Side-chain swaps in a nanobody against a Burkholderiales DNA ligase family protein

The target was the ATP-dependent DNA ligase family profile domain-containing protein from Burkholderiales.

Target sequence: MAAPPLAELDPMLLAEAKQARADDGVICELKHDGYRLLAQVQGPSVALRSRGGADATGWYPELARDLAGLSRARVVLDGEVVVLDDLGRSDFERLHARSRRRGWYDGADAVVFVAFDVLVHRGKDVRDQPLETRKALLSRLLAKPRPSVLLCQSVPGEHAPQLYRMACELKLEGIVLKRLGSVYTGGEPRTGDWVKVKRPGATPAQRFERGDLTI

Starting nanobody, numbered sequentially along the chain: EVQLLESGGGEVQPGGSLRLSCAASGFSMEFSTMSWYRQAPGKQREWVSTIEFGGRTNYAESVKGRFTISRDNAKNTLYLQMSSLRAEDTAVYYCARSIILLSPRPGYERFAVWGQGTLVTVKP

The two are predicted to dock like this:
């Protein structure tokens, strides 16, 4: 069956938990503070869609350039666009300032796309595949490095408390726990298969003015 | 402040062994992805080996079976045990800390903190 068009794909949403308990039934990842994007690639063609449905392709030409040619057949990646500081921490204020300009400009902060999932692979909808399978597909797609595209690494969930403490000590947003074996279920209602655990006092990104990007 | 200090380089005969060390301060070695890179004269810096958060190790094809990356979290120190050394292994070896949970890939070196390097010379 043909995969849905990009406009009909909804990003998977996070439930929230209070504690980062060790759990061998999940993997855990660093939670980056940026904008959620779905990135479609087919040959030279790239389309970037925000969580709110905006066409962001023209906002990040360096990302579109680096994604072009990733796959001849259609792929759709899920990830977070960020601006990273010298320690690799996401800096949301710099991202927002960059994104308001809706394109490249002299002196712009370059973005990176931290990819953590794949929804369409070789033209086929893979959302019904287990998390581990989708992660393996993504890793193979991104085996050749591209400057604006980073592969999000996961660690076993048994290390969740240690990763959470590290995120807190570095003043990062927090971590995400993802249930092993789970499928990708976009949009509401949230399934609880993806759960964020925030650092105490982390400020939500959506505090910006009405002109803010919906991500 | 994050600092990396390599040691253990020197001259060695072909077939010999060396153990490189990288003492780290300012961060936890246990929760980091750590790598060794090398740069031969006139060449670009090339990836050698990585130990990831959680302990998984990876090696460049040219060194598999001869080099072993490890770390001692109590001493906050990264190691590279090199054996069966060859003339083409002559290079300055660098310890690098990657940003947490970043895959070790060429082209991402700007997202790493580097040591000053230690010279390994394998005599002809």
């Amino acid at each position: 069956m043909a995969a849905p068009p990009l406009a009909e794909l909804d990003p998977m949403l996070l439930a929230e938990a209070k504690q980062a308990r060790a759990d061998d039934g999940v993997i855990c990842e660093l939670k980056h503070d940026g904008y959620r994007l779905l990135a479609q690639v087919q040959g030279p063609s790239v389309a970037l869609r925000s969580r709110g449905g905006a066409d962001a392709t023209g906002w990040y030409p360096e990302l579109a350039r680096d994604l072009a040619g990733l796959s001849r057949a259609r792929v759709v990646l899920d990830g977070e666009v960020v601006v990273l500081d010298d320690l690799g921490r996401s800096d949301f204020e710099r991202l927002h300032a960059r994104s308001r300009r809706r394109g490249w400009y002299d002196g712009a902060d370059a973005v990176v796309f931290v990819a953590f999932d794949v929804l369409v692979h070789r033209g086929k909808d893979v959302r019904d595949q287990p998390l581990e399978t989708r992660k393996a597909l993504l890793s193979r797609l991104l085996a050749k490095p591209r400057p604006s595209v980073l592969l999000c690494q996961s660690v076993p969930g048994e290390h969740a408390p240690q990763l959470y403490r590290m995120a807190c000590e570095l003043k990062l947003e927090g971590i995400v726990l993802k249930r092993l074996g789970s499928v990708y279920t976009g949009g509401e209602p949230r399934t609880g298969d993806w759960v964020k655990v925030k650092r105490p006092g982390a400020t939500p990104a959506q505090r910006f003015e009405r002109g803010d990007l919906t991500i | 402040e994050v600092q990396l200090l390599e040691s253990g380089g020197g001259e060695v005969q072909p077939g010999g062994s060396l153990r490189l060390s990288c003492a780290a301060s300012g961060f936890s070695m246990e929760f980091s992805t750590m790598s060794w890179y090398r740069q031969a004269p006139g060449k670009q810096r090339e990836w050698v080996s990585t130990i990831e958060f959680g302990g998984r190790t990876n090696y460049a094809e040219s060194v598999k079976g001869r080099f072993t990356i490890s770390r001692d979290n109590a001493k906050n120190t990264l190691y590279l045990q090199m054996s069966s050394l060859r003339a083409e292994d002559t290079a300055v070896y660098y310890c690098a800390r990657s940003i947490i949970l970043l895959s070790p890939r060429p082209g991402y070196e700007r997202f790493a903190v580097w040591g000053q390097g230690t010279l390994v010379t394998v005599k002809p």

All structures and binding outcomes here were predicted by computer, and none was measured.

The first candidate was S103K, in the binder's CDR3, where serine grazed target strand residues L151 and Q153. Variant S103K behaved in prediction much like the starting design, which stayed the current lead. Lysine packed against target L151 while binder R105 lost its packing on target A143, possibly an even trade.

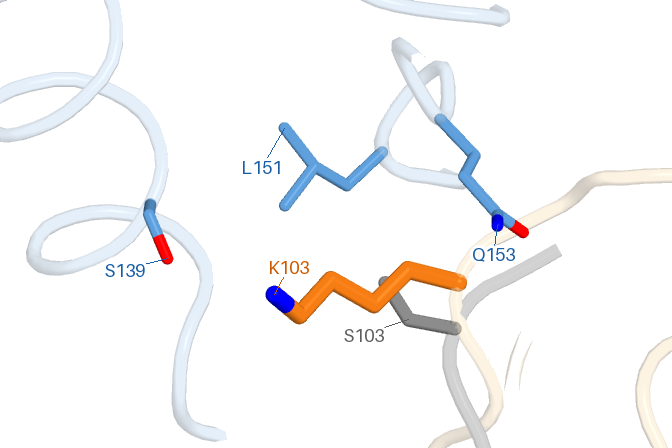
S103K near target S139, L151 and Q153, with the old side chain gray, the new one orange and target residues blue. The close-ups each come from a single predicted structure, whose polar contacts are dashed; some don't hold up in repeat predictions, and the text doesn't count them.

Next, P104S replaced a CDR3 proline that only brushed target Q153. P104S: essentially no change in predicted binding, and no new lead. Serine found no lasting contact, suggesting that the position contributed little in this pose.

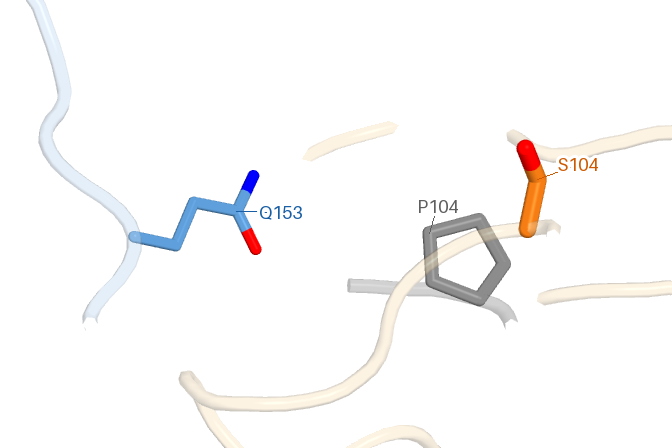
P104S beside target Q153.

In CDR1, F31W enlarged a ring that rested on target helix residues Q162 and M166. Here F31W kept modelled binding about steady and was not retained. Tryptophan only skimmed target Q162, R165 and M166, while binder L102 gained a backbone hydrogen bond to target Q153. The extra bulk apparently added no useful packing.

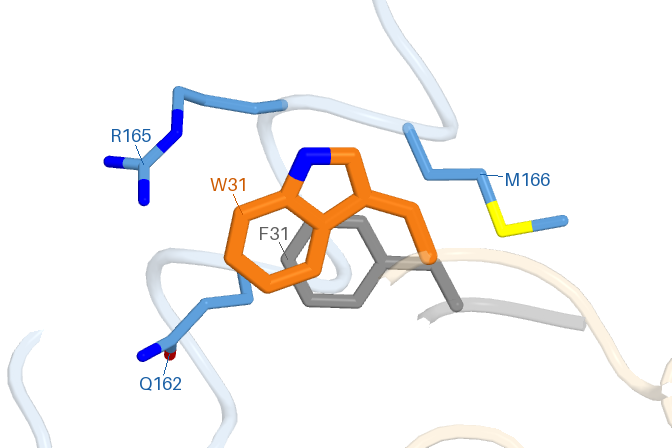
F31W with target Q162, R165 and M166.

S103G removed the serine side chain lying lightly against target L151 and Q153. Under S103G, the computed affinity hardly moved, and the current lead stood. Glycine kept both faint contacts, though binder L101 left target L163. The serine hydroxyl seemed dispensable.

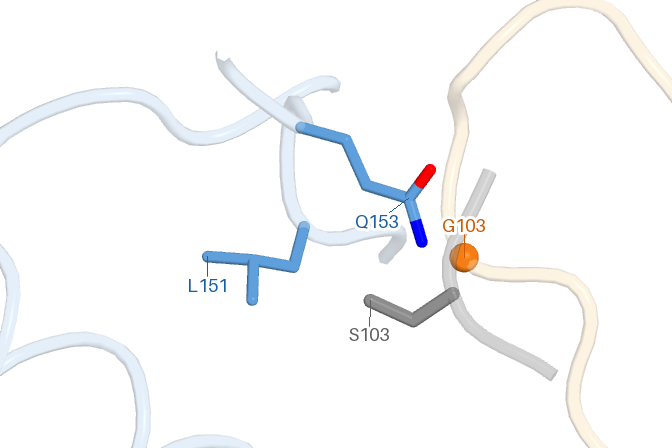
S103G with target L151 and Q153.

I100P+F111V changed two CDR3 residues: I100 grazed target L30 and M166, and F111 packed against target L84. Variant I100P+F111V behaved as an improved binder in prediction and became the current lead. Proline settled on target L30 and L170, while valine had no stable contact. Binder L101 exchanged target L163 for V155, binder L102 gained target H32 and V114, and binder Y108 left target L150. Proline may have shaped the loop to seat its leucines better, but neither swap was tested alone.

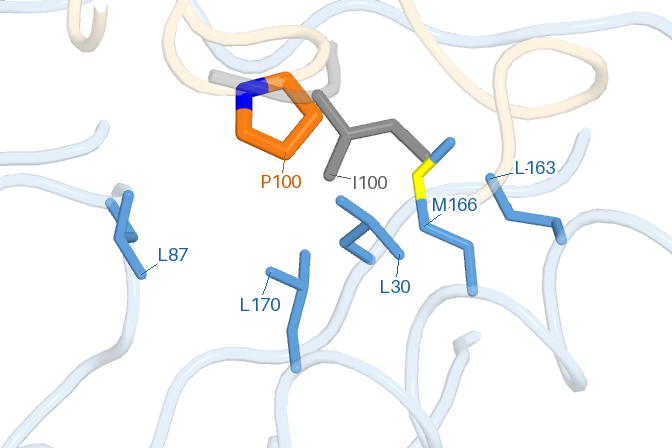
I100P among target L30, L87, L163, M166 and L170.

R105G removed a CDR3 arginine that by now only brushed target A143. R105G: a better predicted binder, carried forward. Glycine held no contact itself, but binder S103 now packed on target Q153, and binder P104 on target L150. A more flexible backbone probably let these neighbours settle against the target.

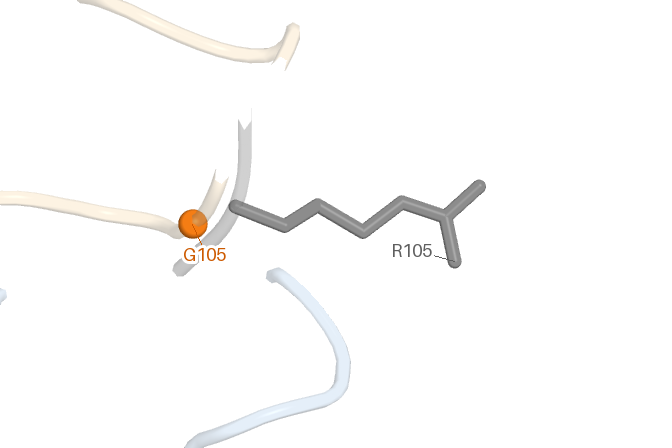
R105G with the old binder laid onto the new pose and no target residue close enough to draw.

F53I+S103P altered a CDR2 ring resting on target V155 and H159, along with the serine that packed on target Q153 and shared a backbone hydrogen bond with target L151. Here the pair lowered predicted binding sharply and was dropped. No reliable pose emerged, so contacts could not explain the result. Proline's missing amide hydrogen and the loss of the aromatic ring were both plausible causes.

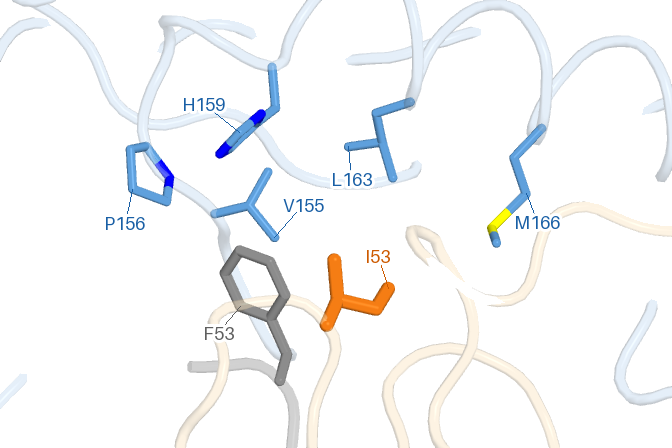
F53I with target V155, P156, H159, L163 and M166.

L101I+R110E followed in CDR3. Binder L101 lay against target L30, Q153 and V155 and paired backbones with Q153, while binder R110 touched target L150. Under these swaps, the expected affinity moved far downward, leaving the current lead in place. The binder could not be placed with confidence. Isoleucine's branching near the backbone or the charge reversal might have disturbed the loop.

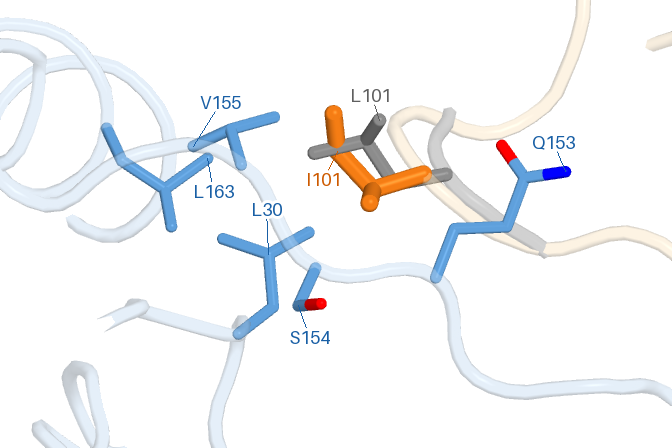
L101I with target L30, Q153, S154, V155 and L163.

L102Y replaced the CDR3 leucine nestled among target H32, L84, V114 and L150. Variant L102Y behaved as a compromised binder in the model and was set aside. Tyrosine hydrogen-bonded to target H32 and kept most of the packing but lost target L84, and binder P104 came off target L150. This largely nonpolar pocket seemed to suit leucine better than a longer, polar-tipped ring.

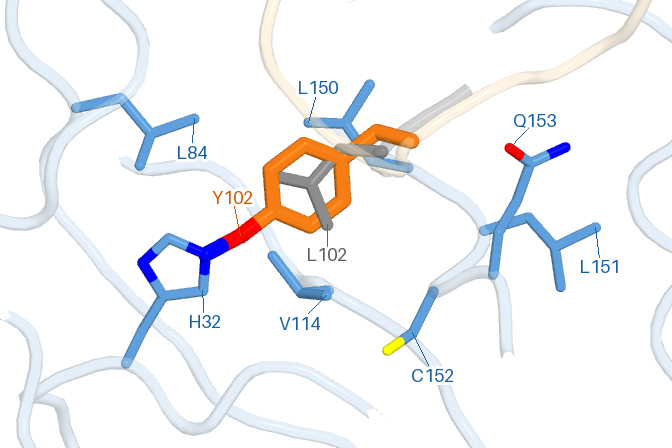
L102Y among target residues including H32, L84, V114 and L150.

P100A+S103N exchanged the proline on target L30 and L170 and the serine held against target L151 and Q153. P100A+S103N: a much worse predicted binder, not kept. Alanine only grazed target L30, M166 and L170. Asparagine made a backbone hydrogen bond to target Q153, but the pairing with target L151 was gone, as was binder P104's contact with target L150. Thinner packing or the shifted backbone bonding could have been responsible.

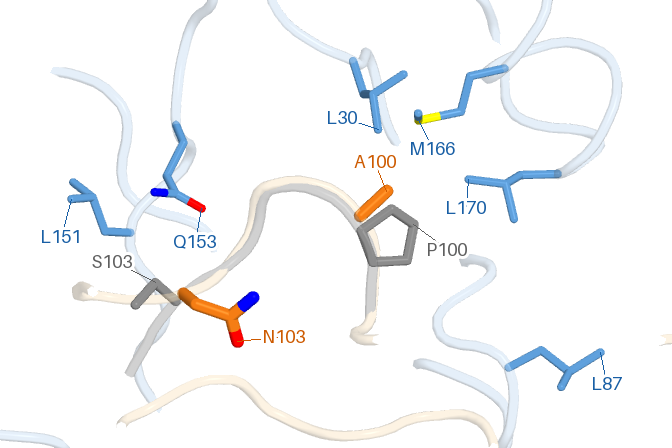
P100A+S103N with target L30, L87, L151, Q153, M166 and L170.

F31L+I99M changed the CDR1 ring on target Q162 and M166 and a CDR3 isoleucine on target G88. Here the swaps raised computed binding, and both entered the current lead. The new residues kept those contacts, and leucine also reached target R165. Binder E30 formed a salt bridge with that arginine, and binder F53 gained target Q162 and L163. The smaller leucine may have allowed a closer fit to the helix, though methionine's share could not be separated.

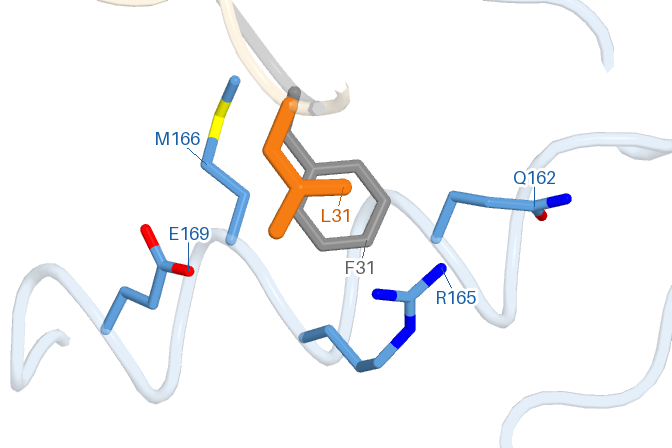
F31L with target Q162, R165, M166 and E169, the old binder laid onto the new pose.

L102W put tryptophan where leucine contacted target H32, L84, V114 and L150 and made a backbone hydrogen bond to target Q153. Under L102W, the predicted affinity moved steeply downward, so leucine stayed. There was no trustworthy pose to inspect, but together with tyrosine, the result suggested a pocket too tight for large aromatics.

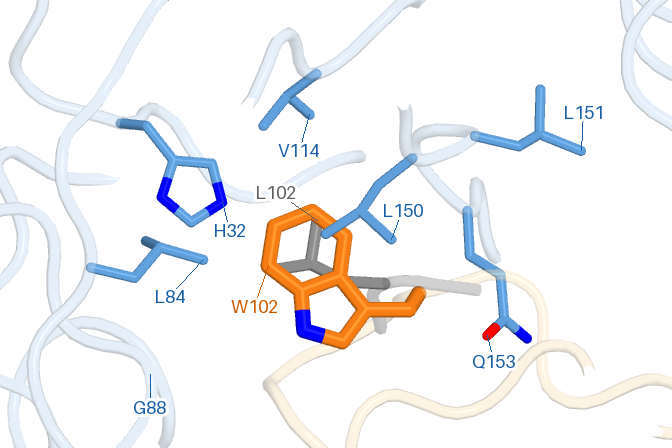
L102W among target residues including H32, L84, V114, L150 and Q153.

G54F added a ring in CDR2, where glycine scarcely reached target H159. Variant G54F behaved as a stronger binder in prediction and became the current lead. Phenylalanine packed on target V155 and H159, while binder F53 gave up target H159 and binder L31 lost target Q162. Covering this patch with a new ring probably outweighed those losses.

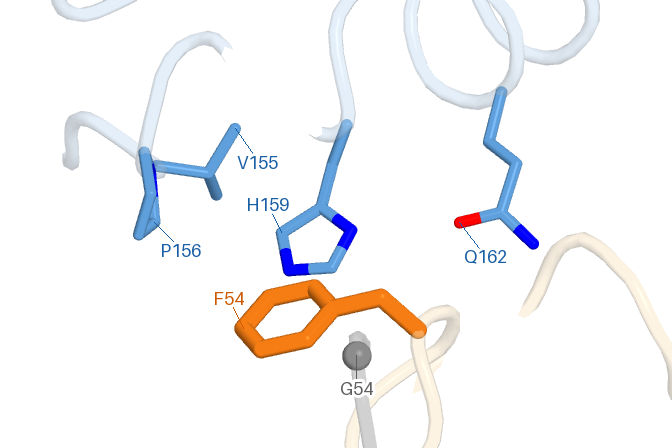
G54F with target V155, P156, H159 and Q162.

F54K then replaced that ring on target V155 and H159 with lysine. F54K: a far worse modelled binder, and phenylalanine was retained. Lysine found no steady partner. Binder L31 shifted from target R165 and E169 to H159, Q162 and L163, and binder E30 lost its salt bridge. A flexible, charged chain apparently could not stand in for the ring's packing.

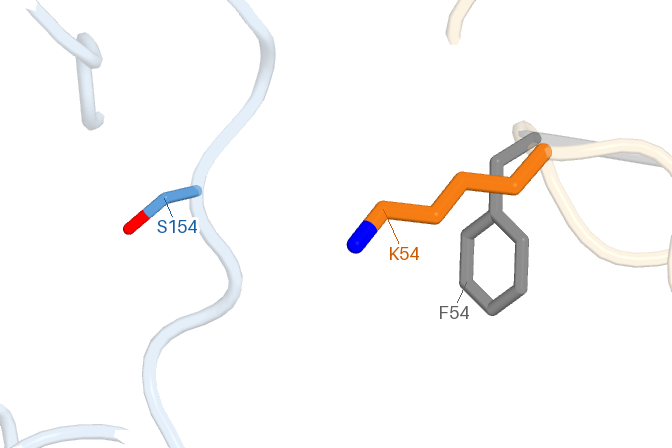
F54K near target S154, with the old binder laid onto the new pose.

M99H+S103M changed the methionine on target G88 and the serine against target L151 and Q153. Here the pair lowered expected binding greatly and was discarded. Histidine packed on target L87 and G88, and the new methionine preserved serine's contacts. Target Q153 gained a hydrogen bond from binder E52 and lost its backbone hydrogen bond with binder L102. These modest changes did not explain so large a drop.

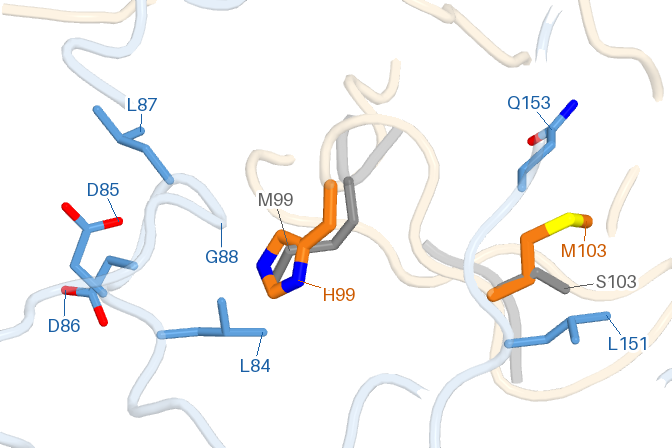
M99H+S103M with the target loop from L84 to G88 and target L151 and Q153.

S103M was then tried alone, on the same serine that paired backbones with target L151 and packed on target Q153. Under S103M, the predicted affinity barely moved, and the current lead was unchanged. Methionine kept both contacts and added packing on target L151, while binder L102 again lost its hydrogen bond. This implicated M99H, alone or in combination, in the preceding drop, perhaps because a polar ring suited that target loop poorly.

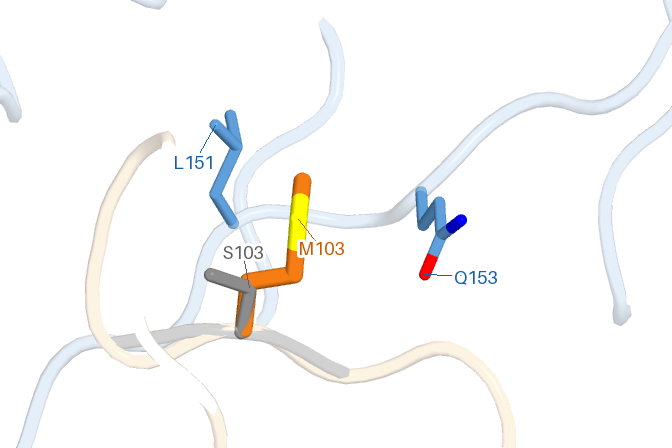
S103M with target L151 and Q153.

A112I enlarged a CDR3 alanine resting on target L87. Variant A112I behaved as a weaker binder in the model and was not kept. Isoleucine still touched target L87. Target L84 passed from binder L102 to M99, and the backbone hydrogen bond to target Q153 passed from binder L102 to S103, which lost its packing there. Binder P100 gained target M166. The added bulk may have nudged binder L102 out of its best seating.

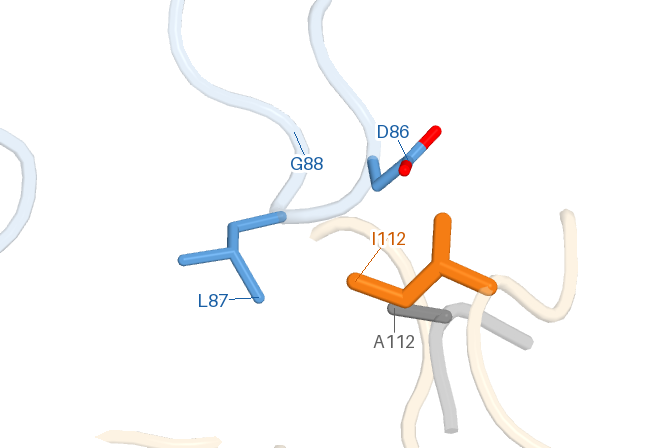
A112I with target D86, L87 and G88.

The best design overall carried F31L+G54F+I99M+I100P+R105G+F111V. It was predicted to bind far better than the start, with a confidently modelled interface.

Final sequence: EVQLLESGGGEVQPGGSLRLSCAASGFSMELSTMSWYRQAPGKQREWVSTIEFFGRTNYAESVKGRFTISRDNAKNTLYLQMSSLRAEDTAVYYCARSMPLLSPGPGYERVAVWGQGTLVTVKP

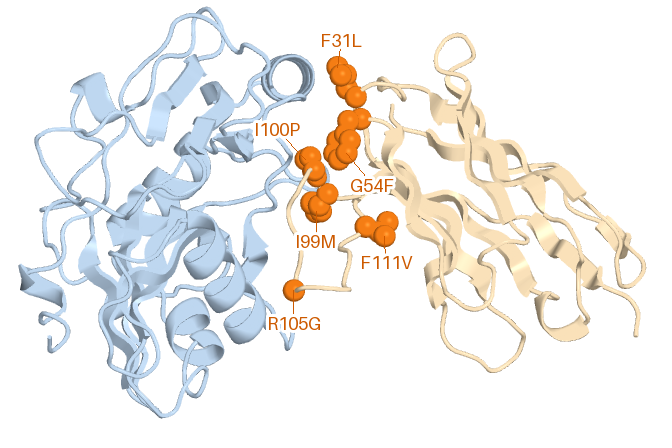
The final complex, with the target pale blue, the binder pale orange and side chains that differ from the start as orange spheres.

The predictions favored a mostly nonpolar binder whose CDR3 paired backbones with the target strand, through binder L101 to target Q153 and binder S103 to target L151. Around that pairing, the best design placed proline at 100 against target G88 and L170, leucine at 101 on target L30 and V155, and leucine at 102 among target H32, L84, V114 and L150. Glycine was preferred at binder 105 and alanine at 112, while 103 tolerated lysine, glycine or methionine where each was tried alone. Toward the target helix, the favored binder had phenylalanines at 53 and 54 around target V155, and leucine at 31 beside the salt bridge from binder E30 to target R165. The support for binder L31, M99, P100 and V111 came from paired swaps only.

The predictions disfavored large aromatics at binder 102, lysine at 54, isoleucine at 112 and probably histidine at 99. They also argued against F53I+S103P, L101I+R110E and P100A+S103N, without showing which swap in each pair was responsible.